# Side-chain swaps in a minibinder against an archaeal AP2/ERF domain-containing protein

The target is an AP2/ERF domain-containing protein from a Nanoarchaeota archaeon.

Target sequence: MAKNGLKCWRKNYDMESSISYSTSDREIQINKTDYGNRGLFAPKRKSKWGVFKFINNKPVQIIKNKSKQQAESFAKQYMKKHDTCKI

Starting minibinder, the first template: QLLKHDRELFDLLEAINRETRDAGLSDDERIAARVALIKKRVGERLGDPSVEVHVSLTDDGFFQFLVRAKDGSSVVLEVERQ

Folding the sequences together gives this model.
């Protein structure tokens, strides 16, 4: 059984700006969303993370503006709720 | 992969932003130009012509680009609309 009691979800990678899990037919990513050029006068902000699921190979952001810890916690709960190996 | 070179991706994005910052372009034209340049230049750096770029608008009005390499790795980039 995979870590955290998940049957079907496997971690693909765990890097500074992105963490990925998948089943045989689904993927979820926990991504840092504050990379990039937000312009000279944009307010500085703390690192913001989101959770993205992929539908037909297209990302859909299902949670926004969280800390890394909050986004990871949401993703773990999501995977527990959807721990089916193939849909 | 994309994540090994986060600093390099920011530098590429910054250059692309400067090249596409034109007061005469519509948002659609600027998005298209940025998508094309991200695909081309990131693809060249990775040796990966199949790099995908997905764009959306953030709640506070910035463009959000999800850039995905062939190996499935991703980075999310947020840029001013101009």
């Amino acid at each position: 059984m995979a870590k955290n009691g998940l049957k079907c979800w496997r971690k693909n990678y765990d890097m500074e700006s992105s963490i990925s899990y998948s089943t045989s037919d689904r993927e979820i990513q926990i991504n840092k969303t504050d990379y990039g050029n937000r312009g000279l006068f944009a307010p500085k902000r703390k690192s913001k993370w989101g959770v993205f699921k992929f539908i037909n190979n297209k990302p859909v952001q299902i949670i926004k503006n969280k800390s890394k810890q909050q986004a990871e916690s949401f993703a773990k709960q999501y995977m527990k709720k959807h721990d089916t190996c193939k849909i | 992969q994309l994540l090994k070179h986060d600093r390099e991706l920011f530098d590429l994005l910054e250059a692309i932003n400067r090249e596409t910052r034109d007061a005469g372009l519509s948002d659609d034209e600027r998005i298209a130009a940025r998508v094309a340049l991200i695909k081309k230049r990131v693809g060249e750096r990775l040796g990966d012509p199949s790099v995908e770029v997905h764009v959306s608008l953030t709640d506070d009005g910035f463009f959000q680009f999800l850039v995905r390499a062939k190996d499935g790795s991703s980075v999310v980039l947020e840029v001013e609309r101009q």

All structures and binding outcomes here come from computed predictions, and none has been measured.

Variant 1. The binder receives Ser74Arg, and the predicted outcome is a steep decline in binding. In the template, this strand serine hydrogen-bonds to the target's Gln29 and makes a backbone hydrogen bond to its Tyr13. With arginine, no reliable binding arrangement emerges, perhaps because so long a side chain cannot fit where the chains meet closely.

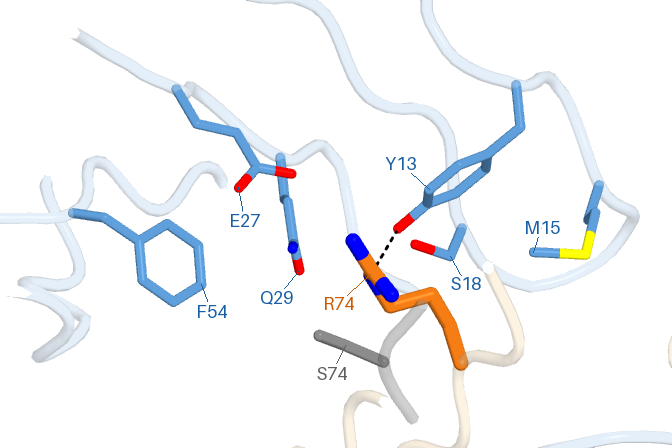
Close-up of Ser74Arg with target Tyr13, Glu27 and Gln29, showing the old side chain in gray, the new one in orange and target residues in blue. Dashes in these pictures mark polar contacts in a single prediction; a bond that most other predictions lack is treated as absent in the text.

Variant 2. Assuming the binder acquires Arg68Asn, the complex is expected to be much less stable. Arg68 forms a salt bridge with target Glu27 and lies against target Phe54. Asparagine is shorter and uncharged, so it probably fills neither role, and the binder's placement becomes uncertain.

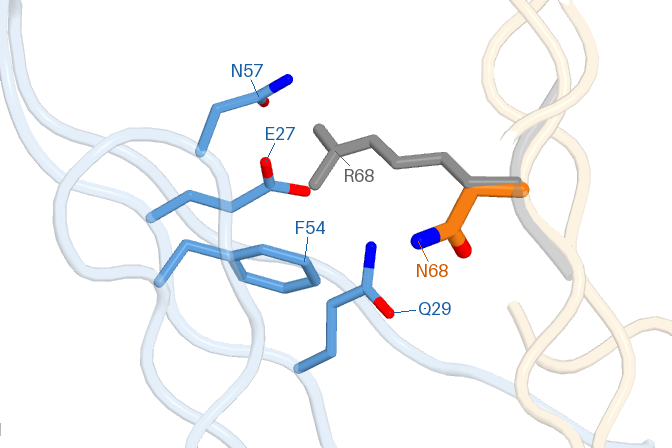
Arg68Asn laid onto the template's pose, with target Glu27 and Phe54.

Variant 3. Under Glu14Tyr, predicted affinity hardly moves. The glutamate, on the binder's first helix, only grazes target Asn37, and tyrosine finds no lasting partner. Binder Leu77 settles against target Tyr35, but without evident benefit, so the template stands.

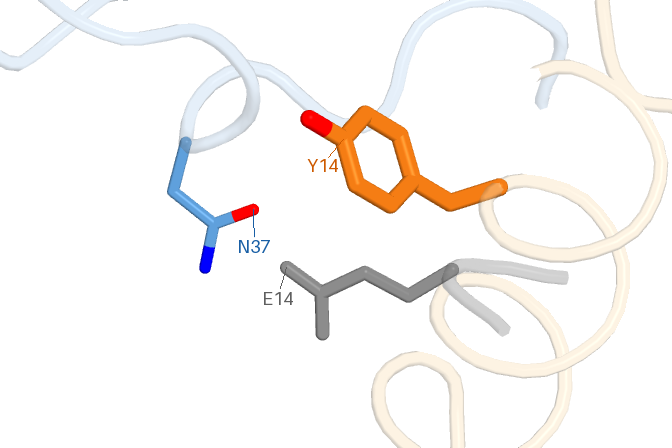
Close-up of Glu14Tyr with target Asn37.

Variant 4. The variant with Leu77Asn and Glu78Gln is predicted to bind far less tightly than the template. Of these strand neighbours, Leu77 brushes target Tyr35, while Glu78 forms a salt bridge with target Arg45. The new pair yields no dependable model of the complex. Losing either the hydrophobic side chain or the negative charge could be responsible.

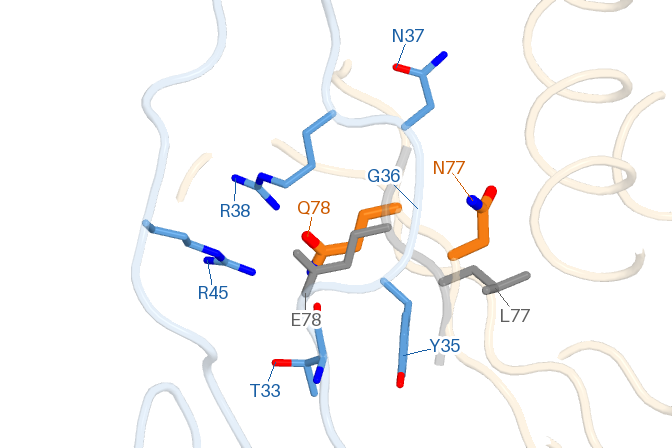
Leu77Asn and Glu78Gln laid onto the template's pose, with target Tyr35, Arg38 and Arg45.

Variant 5. For Leu77Phe, the computed result is a gain in binding over the template. Leucine's light touch on target Tyr35 gives way to an equally light touch on target Gly36. A flat ring may suit this target loop, although such faint contacts do not explain the gain. This variant becomes the template.

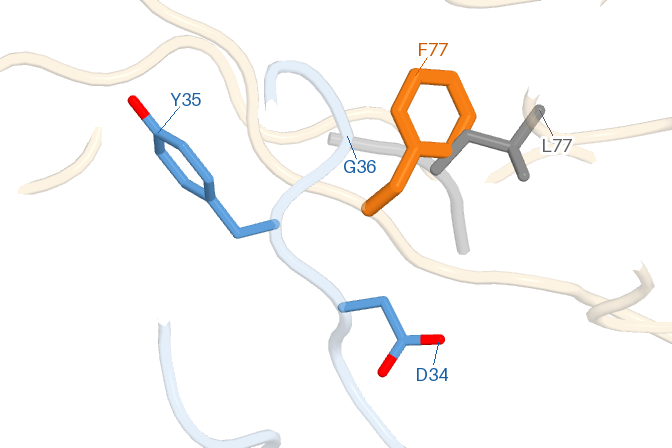
Close-up of Leu77Phe with target Tyr35 and Gly36.

Variant 6. His5Gln is predicted to improve binding. Histidine, in the binder's opening loop, rests against target Ser17. Glutamine keeps that contact, reaches target Lys32 and Tyr35, and hydrogen-bonds to the Lys32 backbone. Its flexible amide probably helps anchor the loop. Nearby, binder Asp6 gains a backbone hydrogen bond to target Tyr35, and binder Val75 meets the same residue. The swap is carried forward.

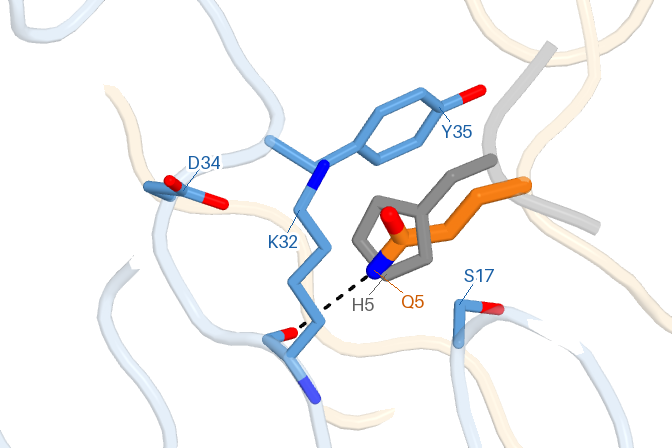
Close-up of His5Gln with target Ser17, Lys32 and Tyr35.

Variant 7. The binder receives Glu52Asp and Phe62Tyr, and the predicted outcome is an improvement in binding. Shortening strand residue 52 removes its hydrogen bond to target Asn57, though binder His54 now bonds to that residue's backbone. On the next strand, Tyr62 keeps phenylalanine's contact with target Arg38 and adds target Ala42. Binder Glu78 also gains a salt bridge to target Arg45, and binder Glu80 meets target Arg38. Neither swap can be credited alone, and both enter the template.

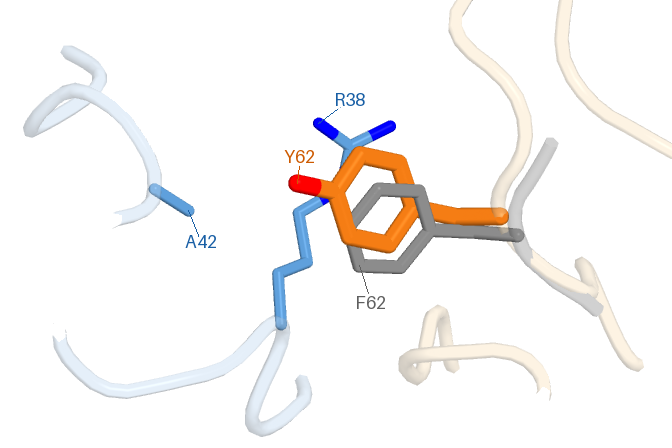
Close-up of Phe62Tyr with target Arg38 and Ala42.

Variant 8. Assuming the binder acquires Leu66Pro and Glu78Tyr, the complex is expected to be far less stable. Leu66 sits on a hydrophobic patch formed by target Phe52, Phe54 and Pro59. Glu78 by now makes salt bridges with target Arg38 and Arg45, and backbone hydrogen bonds with target Tyr35 and Asn37. The binder shifts to a different pose, in which neither new residue holds a contact. Proline tends to disrupt strands and tyrosine lacks the charge, so either could be the cause.

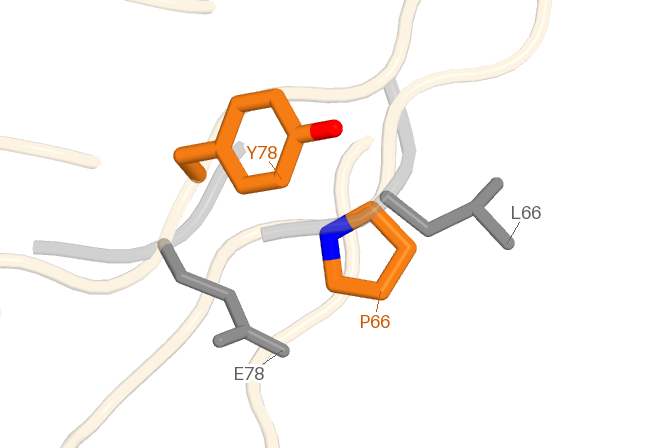
Close-up of Leu66Pro and Glu78Tyr, with the template laid onto the variant's pose.

Variant 9. Under Ser73Ile, predicted affinity moves sharply downward. Isoleucine touches target Tyr13 just as this strand serine does, but binder Gln5 loses its hold on target Ser17, Lys32 and Tyr35. The extra bulk may displace the binder's opening loop.

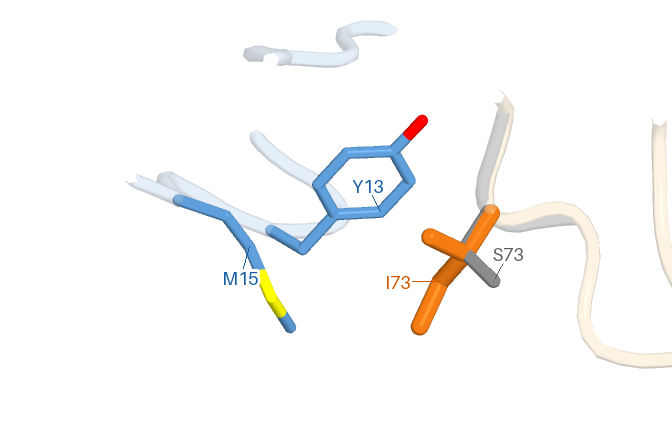
Close-up of Ser73Ile with target Tyr13 and Met15.

Variant 10. The variant with Leu9Met and Glu78Pro is predicted to bind much more weakly than the template. Helix residue Leu9 only skims target Tyr35, whereas Glu78 grips the target's loop and arginines. No credible docked structure results. Proline, lacking both the charge and a backbone NH, is the likelier cause, but the swaps are not tested separately.

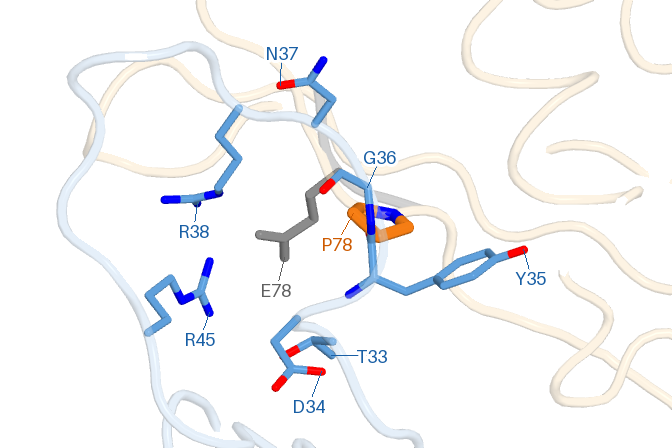
Glu78Pro laid onto the template's pose, with target Tyr35, Asn37, Arg38 and Arg45.

Variant 11. For Phe10Tyr with Glu78Pro, the computed result is a large loss of binding relative to the template. Helix residue Phe10 lies against target Tyr35 and Gly36 and makes a backbone hydrogen bond to Tyr35, while Glu78 holds the same target loop. The binder again cannot be placed reliably. The recurring proline is suspect, which leaves the effect of the added hydroxyl unknown.

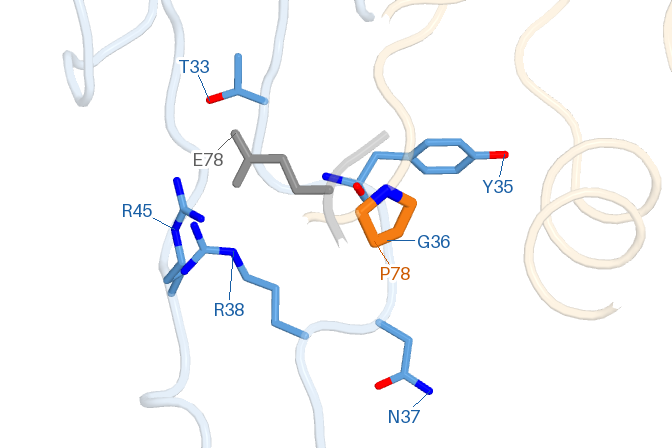
Glu78Pro from this variant laid onto the template's pose, with target Tyr35, Gly36, Arg38 and Arg45.

Variant 12. Phe10Asn is predicted to impair binding severely. Asparagine hydrogen-bonds to the backbone of target Gly36 but gives up the ring's packing against that residue and Tyr35. Binder Asp6 makes additional contact with target Tyr35, while binder Gln5 comes loose. The new polar contacts apparently cannot replace a broad nonpolar surface.

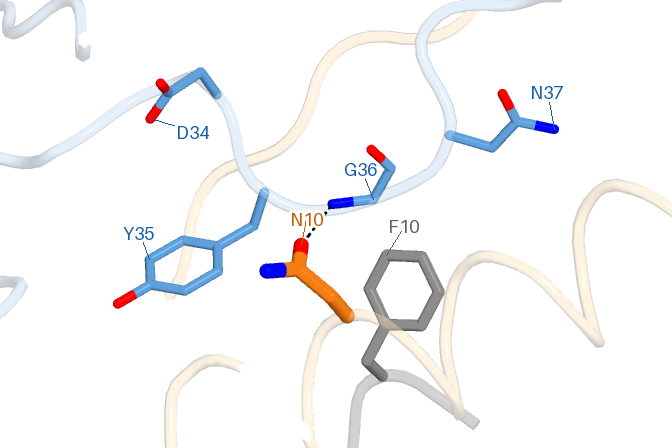
Close-up of Phe10Asn with target Tyr35 and Gly36.

Variant 13. The binder receives Phe77Tyr, and the predicted outcome is a decline in binding. Phenylalanine now nestles against target Tyr35 and Gly36, and tyrosine does the same, while binder Glu78 even gains a backbone hydrogen bond to target Arg45. These contacts leave the loss unexplained, though the hydroxyl may be costly to shield from water.

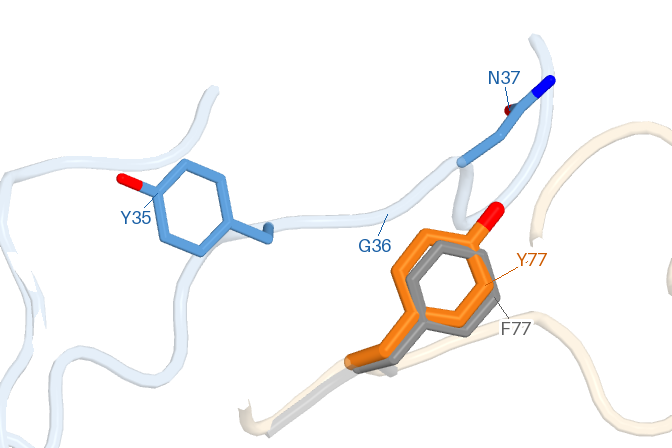
Close-up of Phe77Tyr with target Tyr35, Gly36 and Asn37.

Variant 14. Assuming the binder acquires Lys4Phe, the complex is expected to be much less stable. The lysine makes only glancing contact with target Met15, and phenylalanine makes no consistent contact at all. Binder Gln1 replaces Leu2 against target Met15, and binder Gln5 lets go of target Ser17 and Lys32. The ring seems to rearrange the opening loop at the expense of its anchor.

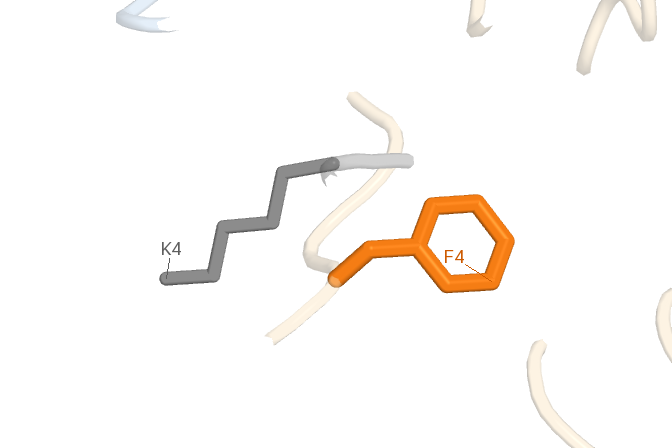
Close-up of Lys4Phe, with the template laid onto the variant's pose.

Variant 15. Under Ser73Arg and Glu80Gly, predicted affinity falls steeply. Arg73 retains serine's contact with target Tyr13 and extends to target Met15, which binder Leu2 no longer touches. Binder Gln5 also loses target Ser17 and Lys32. In the binder's tail, Gly80 trades glutamate's contact with target Arg38 for a backbone hydrogen bond to target Asn37. The resemblance to Ser73Ile suggests crowding at position 73, though the glycine may contribute.

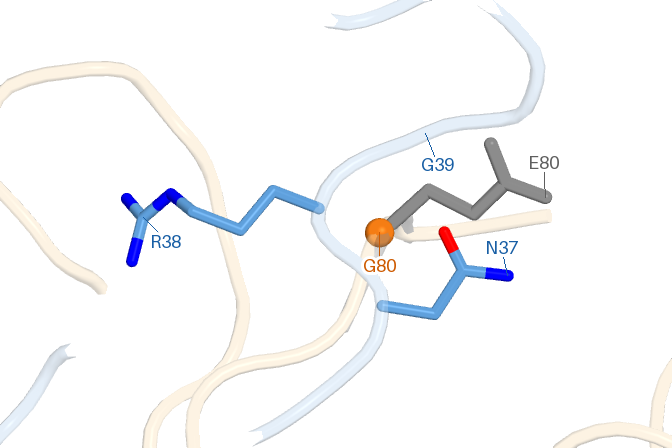
Close-up of Glu80Gly with target Asn37, Arg38 and Gly39.

Variant 16. The Leu66Ala variant is predicted to bind far less tightly than the template. Leucine spans target Phe52, Phe54 and Pro59, and with alanine no trustworthy complex is found. Alanine disturbs a backbone much less than proline does, so this result points to a need for the hydrophobic side chain itself.

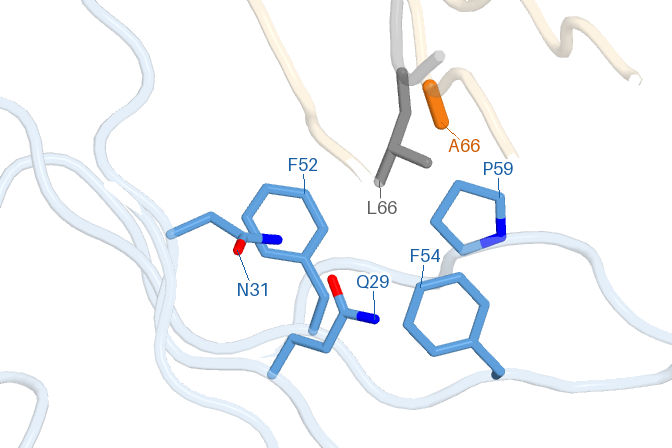
Leu66Ala laid onto the template's pose, with target Phe52, Phe54 and Pro59.

The best design overall is variant 7, which carries His5Gln, Glu52Asp, Phe62Tyr and Leu77Phe. It is predicted to bind far better than the starting minibinder, and its interface is modelled with confidence.

Final sequence: QLLKQDRELFDLLEAINRETRDAGLSDDERIAARVALIKKRVGERLGDPSVDVHVSLTDDGYFQFLVRAKDGSSVVFEVERQ

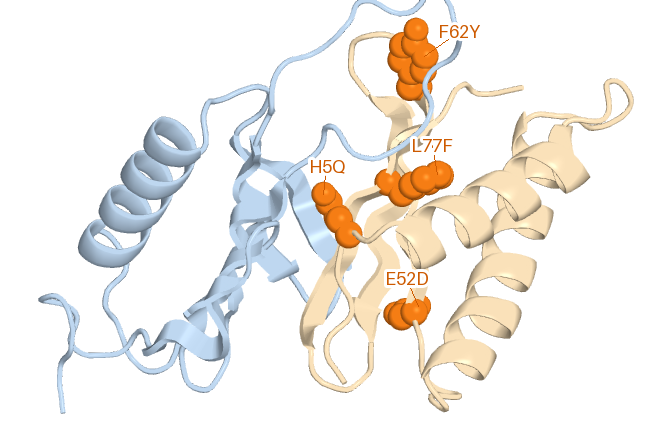
The whole final complex, with the target in pale blue, the binder in pale orange and side chains that differ from the start as orange spheres.

Against the target's strands, the predictions favor a sizeable hydrophobic residue at binder position 66, covering target Phe52, Phe54 and Pro59, and arginine at binder position 68, paired with target Glu27. Binder positions 73 and 74 fare best as small serines beside target Tyr13.

At the target's Tyr35 and Gly36 loop, they favor phenylalanine at binder positions 10 and 77, with binder Gln5 reaching the backbone of target Lys32. Glutamate at binder position 78 complements target Arg38 and Arg45, although every swap there comes with a second change. Binder Asp52 and Tyr62 are supported only as a pair.

The changes to avoid, on these predictions, are bulk at binder positions 73 and 74, an aromatic ring at 4, shorter side chains at 10, 66 or 68, a hydroxyl on the ring at 77, and probably proline in the contacting strands. A new local contact seems to be worth little if it dislodges Gln5 and the binder's opening loop.